# Mutating a minibinder against a Nitrolancea histidine kinase

How can a small protein grip a surface that mixes charged side chains, nonpolar patches and the exposed backbone of a strand edge? Each calls for different chemistry, and every polar group buried along the way needs a partner to replace its water. The multi-sensor signal transduction histidine kinase of Nitrolancea hollandica poses this problem for an 81-residue minibinder. The structures and binding outcomes here are all computed, not measured.

Target sequence: MERALDLAQRTVREARAVVANLRPTALDDFGLAAALKLEVETLLREGWKIDYCQELGDERLPAPVETALFRMAQESLTNVRKHADTTEVRIVLGRSGTTVSLEVRDRGQGFDPGAVPYNGGADERVGLVGMRERITLLGGQFTIESTPGAGTRVMAAVPLVNGDAGQGR

Starting binder: PPHPDLSSWELDDLAAERAGTRRTITFTYDPDTGILTVEATGQPTQTYPAAEMQSPLAQLLIRLDRIERRLDRLAGRRRHQ

Co-folded model of the target and the binder:
Amino acid sequence: MERALDLAQRTVREARAVVANLRPTALDDFGLAAALKLEVETLLREGWKIDYCQELGDERLPAPVETALFRMAQESLTNVRKHADTTEVRIVLGRSGTTVSLEVRDRGQGFDPGAVPYNGGADERVGLVGMRERITLLGGQFTIESTPGAGTRVMAAVPLVNGDAGQGR
Amino acid sequence: PPHPDLSSWELDDLAAERAGTRRTITFTYDPDTGILTVEATGQPTQTYPAAEMQSPLAQLLIRLDRIERRLDRLAGRRRHQ
Repeated sequence: MERALDLAQRTVREARAVVANLRPTALDDFGLAAALKLEVETLLREGWKIDYCQELGDERLPAPVETALFRMAQESLTNVRKHADTTEVRIVLGRSGTTVSLEVRDRGQGFDPGAVPYNGGADERVGLVGMRERITLLGGQFTIESTPGAGTRVMAAVPLVNGDAGQGR
Repeated sequence: PPHPDLSSWELDDLAAERAGTRRTITFTYDPDTGILTVEATGQPTQTYPAAEMQSPLAQLLIRLDRIERRLDRLAGRRRHQ
């Protein structure tokens, strides 16, 4: 009984890790801050105006956290390309205590976030459901701030799991 | 507050705050209850059962999370010594 339960637990964790590791090699090799920098450099070469600030340096986060935040940034930048009618963006990757935060902000046309359905229908803005789910499944908070004519800010705050990373404060 | 060397982004934030034009929506998921809480400017808090998914990968991650939590609860009752 206990041996079978332990095996089931390990199997689920390994399956989840495999699914979560469907991610770019740069994220595995260099971590979140460097992987985001590579995304930013590509867009700068395309003529975007991106201000990228980060406070993690070479710090590695748990793989699910790194993947979720990287995908959030990618999907946010895709939304800017497709919907914002701007190439002016700020990205902030921060750390406050045991919480990691990511913000992607544009100076585009914006929208009323309360008027968009979030129930998983076809009417959703591309990627918002996926970003919300990736962040909230980690126990994080996902926030959109937007007003028509005033751009959009997408924010995540993810607590680090103390049992795994362990180190305080 | 004064205007120390604030970025243009921070000045935009101050202007929006003073004008009262900020609109936000915030999502929080409770894995113990399976409830997604949604808080939006000018609206009462809303709750929904389990997050709804469109991508197969995200649906798989949700299903794996639910299985893992069930196993952890069983392990807490019968932990191997």

Every mutation is in the binder, and each mutant is compared with the template, the best design so far.

## T24N

Would swapping the template for the T24N mutant improve predicted binding?

Result: No, it is a predicted setback. Thr24, in the binder's first strand, rests against the target's Glu145. Asn keeps that contact and adds Thr143, so the contacts do not explain the loss. Threonine's branched side chain may simply suit a strand better.

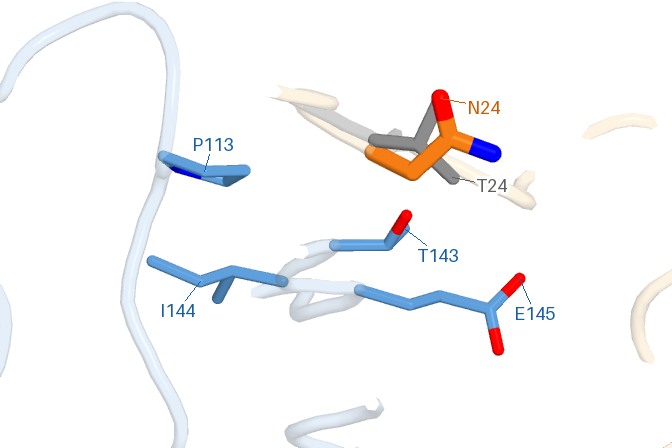
T24N beside the target's Pro113, Thr143, Ile144 and Glu145, with the old side chain gray, the new one orange and target residues blue. These views use one predicted model apiece and draw its polar contacts as dashes; a bond that most other predictions lack is treated as absent in the text.

## Y29F + A75R

Is predicted binding increased, decreased or unchanged by Y29F + A75R?

Result: Essentially unchanged. In the first strand, Tyr29 lies against the target's Thr136 and Leu137, whereas Phe keeps only Thr136. In the second helix, Ala75 grazes the target's Leu5 and Gln9, whereas Arg forms a salt bridge with its Asp6. The effects could be small or could cancel, and neither mutation is kept.

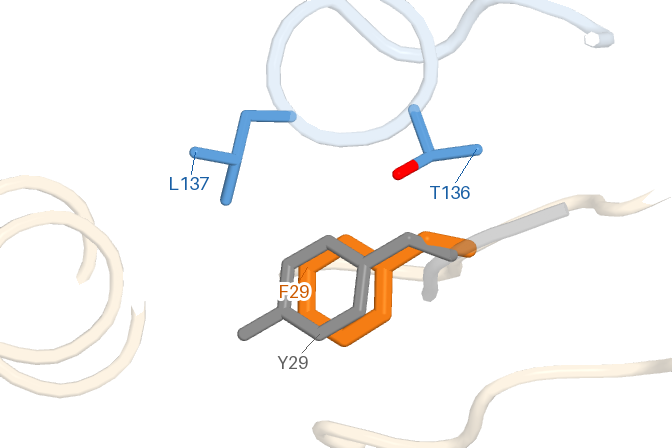
Y29F with the target's Thr136 and Leu137.

## D12N

Is it correct that the D12N mutant outperforms the template in predicted binding?

Result: Incorrect; it is predicted to underperform. Asp12, in the first helix, forms a salt bridge with the target's Arg107. Neutral Asn only brushes Arg105 and Ala150, and the binder's Ser8 and Trp9 lose backbone hydrogen bonds to the target. The charge probably steadies this helix against the arginines.

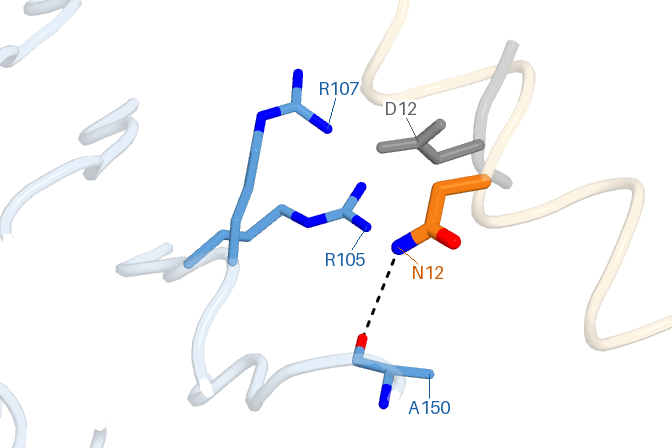
D12N with the target's Arg105, Arg107 and Ala150.

## L36Y

Does L36Y make a better or a worse predicted binder?

Result: A better one in the model. Leu36, in the second strand, contacts the target's Arg132 and Thr136. Tyr gives up Arg132 but stays against Thr136 and hydrogen-bonds to it, while the binder's Thr28 gains contact with the target's Gln141. Supplying Thr136 with a polar partner plausibly explains the gain. This mutant becomes the template.

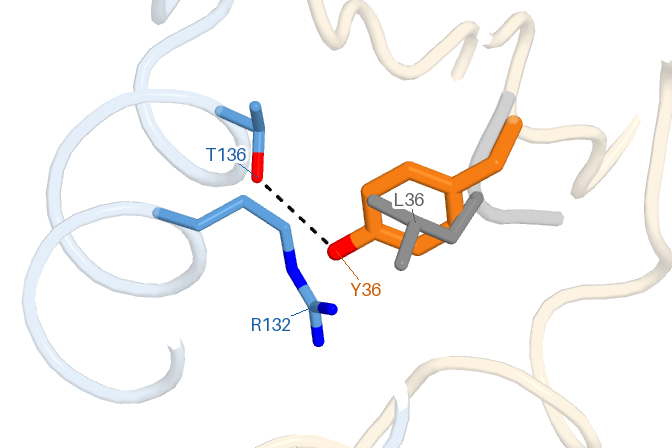
L36Y with the target's Arg132 and Thr136.

## M53K

Would replacing the template with the M53K mutant improve predicted binding?

Result: No, the prediction is a setback. Met53, in a binder loop, nestles against the target's Tyr118 and Arg132, with a backbone hydrogen bond to the latter. Lys makes only glancing contact with Asn119, Gly120 and Arg132. In this template, the loop seems to rely on methionine's uncharged chain to stay seated.

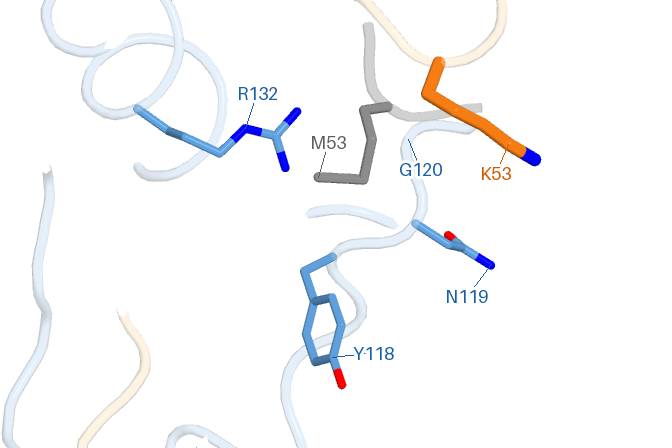
M53K with the target's Tyr118, Asn119, Gly120 and Arg132.

## E68Y

Does E68Y increase, decrease or preserve predicted binding?

Result: Predicted binding is about unchanged. Glu68, in the second helix, touches the target's Val12 and forms salt bridges with Arg13 and Arg16. Tyr trades the bridges for contact with Gln9 and keeps Val12, while the binder's Met53 and Leu64 lose some packing. The ring may offset the lost charge pairing. Glu stays.

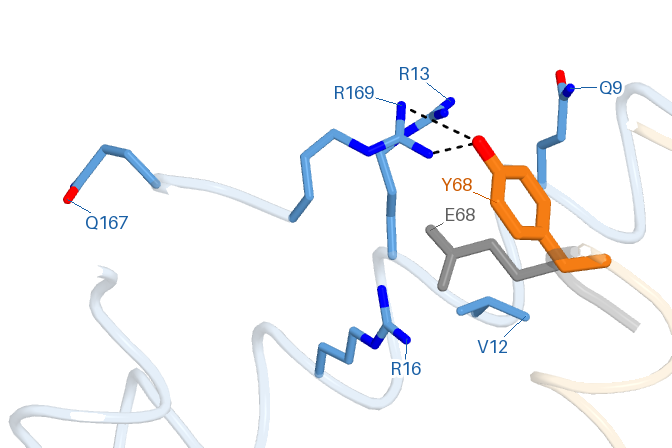
E68Y with the target's Gln9, Val12, Arg13 and Arg16.

## M53Q + L57Q

Is it right to expect M53Q + L57Q to outperform the template?

Result: Incorrect; it underperforms in the model. Gln53 leaves the target's Tyr118 and Arg132 for Asn119. Gln57, in the second helix, keeps leucine's contact with the target's Val19 and adds a hydrogen bond to its backbone. Unseating the loop is a plausible cause, though the pair does not isolate it.

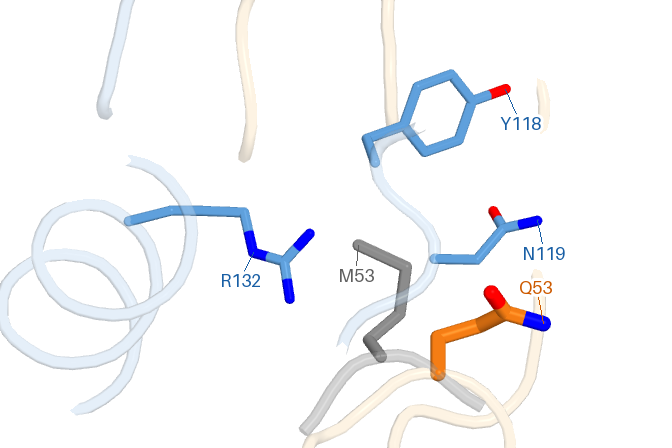
M53Q with the target's Tyr118, Asn119 and Arg132.

## E10S + M53P

Does E10S + M53P make a better or a worse predicted binder?

Result: A far worse one by prediction. Glu10, in the first helix, only skims the target's Arg90, while Met53 engages Tyr118 and Arg132. The mutant cannot be placed reliably on the target, so its contacts are unknown. Proline may distort the loop and serine may weaken the helix, but their effects cannot be separated.

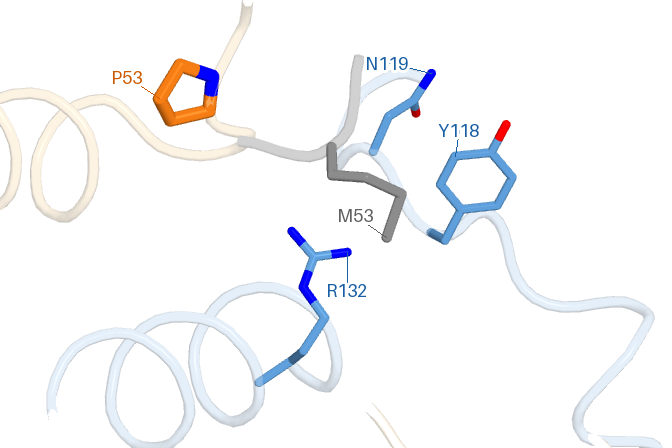
M53P, laid onto the earlier design's pose, with the target's Tyr118, Asn119 and Arg132.

## D12E

Would adopting D12E improve predicted binding?

Result: No, it is a lateral change in the model. The longer Glu keeps the salt bridge to the target's Arg107 and also pairs with Arg105. Taken with D12N, this suggests that negative charge matters more here than reach. Asp stays.

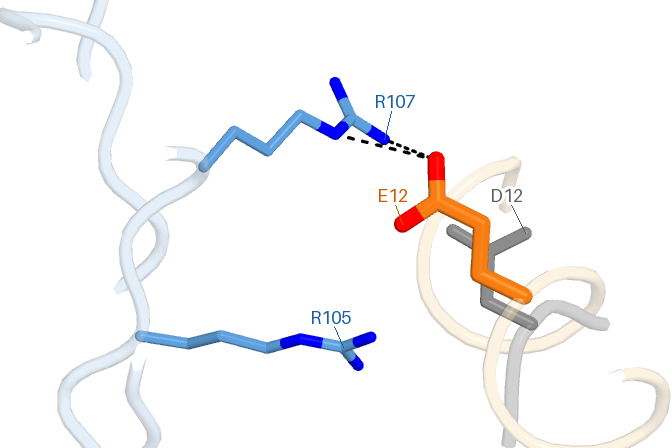
D12E with the target's Arg105 and Arg107.

## Y29F

Is predicted binding increased, decreased or unchanged by Y29F alone?

Result: Unchanged, or nearly so. Phe lies against the target's Thr136 and Leu137 just as Tyr does. The ring apparently does the work, with little help from the hydroxyl. The template keeps Tyr.

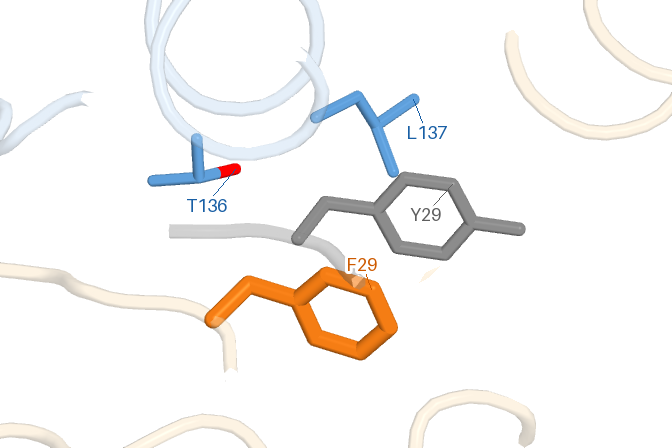
Y29F with the target's Thr136 and Leu137.

## D65E

Is it correct that D65E beats the template in predicted binding?

Result: Incorrect; predicted performance is on par. In this template Asp65, in the second helix, has only slight contact with the target's Arg16. Glu settles against that arginine, while the binder's Arg23 loses its salt bridge to the target's Asp112. The extra length brings no net benefit, and Asp stays.

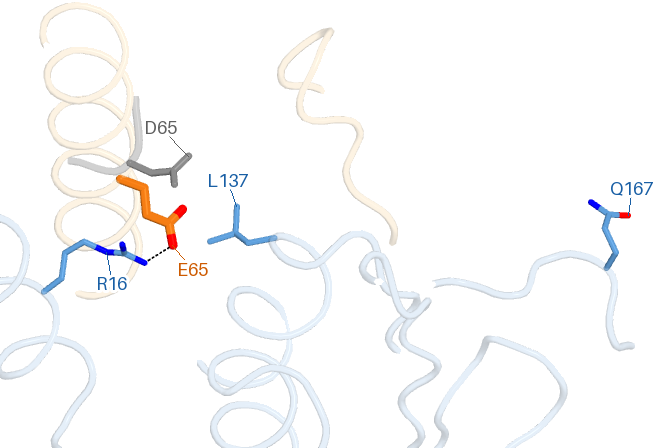
D65E with the target's Arg16, Leu137 and Gln167.

## M53Y + A58H

Is the M53Y + A58H mutant expected to be a better or a worse binder?

Result: A worse binder, as modelled. Tyr53 hydrogen-bonds to the target's Arg132 and touches Glu133, but abandons Tyr118. In the second helix, Ala58 fits against that same Glu133, whereas His finds no lasting partner. The binder's Arg23 also loses its salt bridge. Either larger side chain could be responsible.

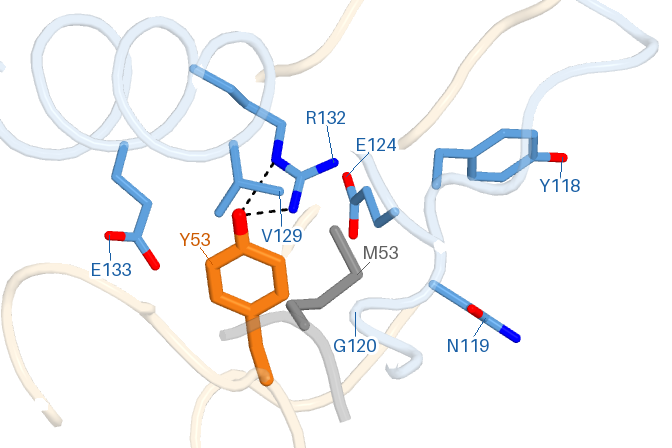
M53Y with target residues including Tyr118, Arg132 and Glu133.

## Q54Y + L57R

Would swapping the template for Q54Y + L57R improve predicted binding?

Result: Yes, a predicted improvement. Gln54, in the loop, hardly reaches the target's Arg132 and Glu133. Tyr lies across Glu133 and Leu137 and hydrogen-bonds to Thr136. Arg57 extends leucine's contact with the target's Val19 to Ala20 and hydrogen-bonds to the backbone of both, probably satisfying free carbonyls at the helix end. The binder's Tyr36 now bonds to the target's Arg132 instead of Thr136. The credit belongs to the pair, and this mutant becomes the template.

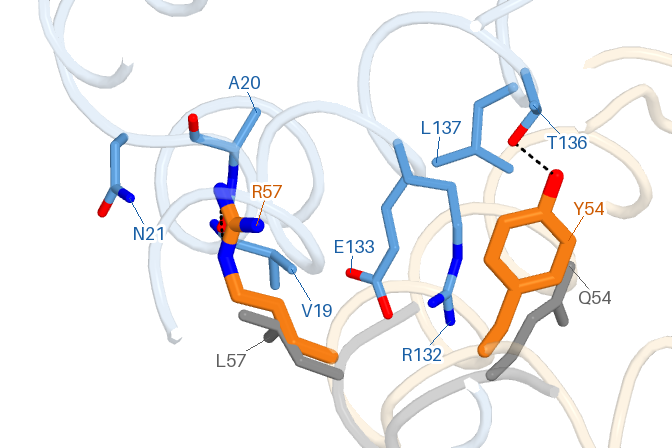
Q54Y + L57R with target residues including Val19, Ala20, Glu133, Thr136 and Leu137.

## M53K

On this template, does M53K increase, decrease or preserve predicted binding?

Result: Predicted binding is roughly unchanged. Met53 here touches the target's Tyr118 and Asn119. Lys loses that packing but retains the backbone hydrogen bond to Arg132 and adds a bond to the backbone of Tyr118. The binder's Tyr54 and Arg57 may now hold the loop well enough to tolerate a previously costly mutation. Met stays.

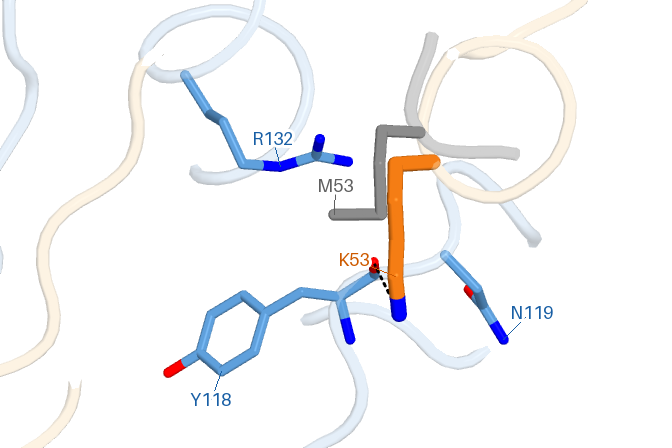
M53K with the target's Tyr118, Asn119 and Arg132.

## D12E

Is it correct to expect D12E to outperform the present template?

Result: Incorrect; the two are on par in the model. Glu again pairs with the target's Arg105 as well as Arg107, while the binder's Ser8 loses its backbone hydrogen bond to Arg107. Either acid seems adequate, and Asp stays.

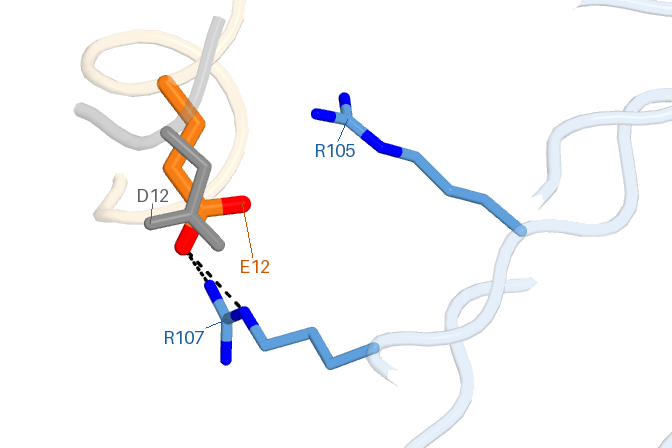
D12E with the target's Arg105 and Arg107.

## Y36L

Does Y36L make a better or a worse predicted binder?

Result: A better one, by prediction. Tyr36 touches the target's Arg132 and Thr136 and hydrogen-bonds to Arg132. Leu keeps only the packing against Arg132, and the binder's Tyr29 regains contact with the target's Leu137. With Tyr54 already bonding to Thr136, a tyrosine at 36 may only crowd the patch, which would explain why the earlier preference reverses. This mutant becomes the template.

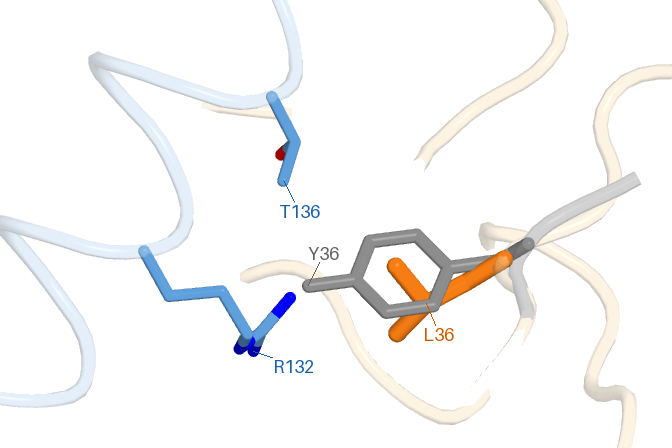
Y36L with the target's Arg132 and Thr136.

## R23N + F27W

Would moving to R23N + F27W improve predicted binding?

Result: No, a setback is predicted. Both first-strand positions keep their backbone pairing with the target. Asn23 gives up arginine's salt bridge to the target's Asp112 and contact with Pro113, gaining a hydrogen bond to Thr147. Trp27 adds Ile144 to phenylalanine's contacts with Tyr118, Arg132 and Phe142, but the binder's Ile25 and Leu36 lose packing. The larger ring may displace its neighbors, though Asn23 could also be at fault.

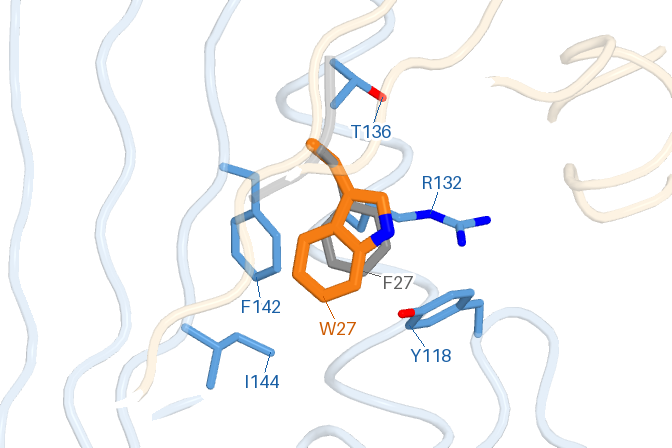
F27W with the target's Tyr118, Arg132, Thr136, Phe142 and Ile144.

## R23F

Is predicted binding increased, decreased or unchanged by R23F?

Result: About unchanged in the model. Phe loses the salt bridge to the target's Asp112 but covers Phe111 and Pro113 and preserves backbone pairing with Ser146. The binder's Ile25 loses some packing. Nonpolar contact can apparently stand in for the charge, and Arg stays.

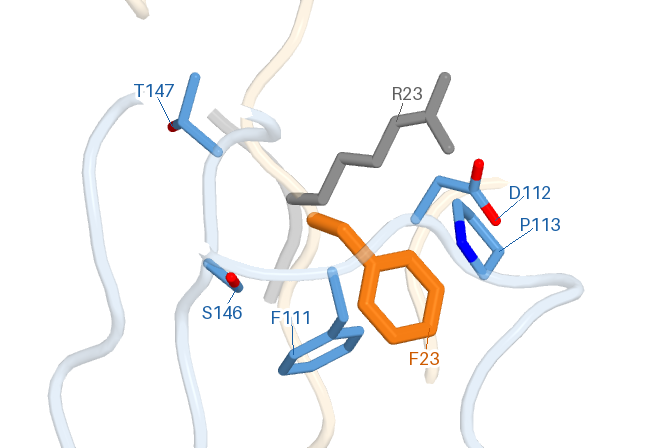
R23F with the target's Phe111, Asp112, Pro113, Ser146 and Thr147.

## What this target wants from a binder

The best design is the starting binder with Q54Y + L57R, position 36 having returned to Leu. It is predicted to bind far better than the start, with a confidently modelled interface.

Final binder: PPHPDLSSWELDDLAAERAGTRRTITFTYDPDTGILTVEATGQPTQTYPAAEMYSPRAQLLIRLDRIERRLDRLAGRRRHQ

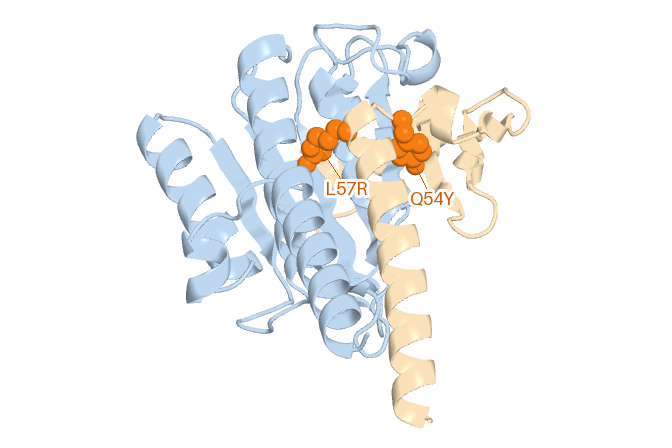
The final complex, with the target pale blue, the binder pale orange and side chains that differ from the start as orange spheres.

The predictions favor a binder that meets each region on its own terms. In the first helix, they favor an acid at 12, Asp or Glu, facing the target's Arg107. Beside it, the binder's Trp9 covers the target's sheet and Asp13 pairs with the target's Arg105 and Arg153, though neither is varied here.

The binder's residues 23, 25 and 27 pair through their backbone with the target's Ser146, Ile144 and Phe142. The favored side chains are Arg or Phe at 23, Thr at 24 and an aromatic ring at 29, with Ile25 and Phe27 supplying nonpolar packing.

The predicted gain centers on Tyr54 at the target's Thr136 and Leu137, together with Arg57 at the backbone of the target's Val19 and Ala20. With that pair present, Leu is favored over Tyr at 36, and Met53 can give way to Lys. Farther along, the binder's leucines 60, 61, 64 and 71 line the target's first helix, while positions 65 and 68 tolerate some change.

The predictions argue against Asn at 12 or 24, against replacing Met53 before its neighbors support the loop, and against the pairs R23N + F27W, M53Y + A58H and especially E10S + M53P.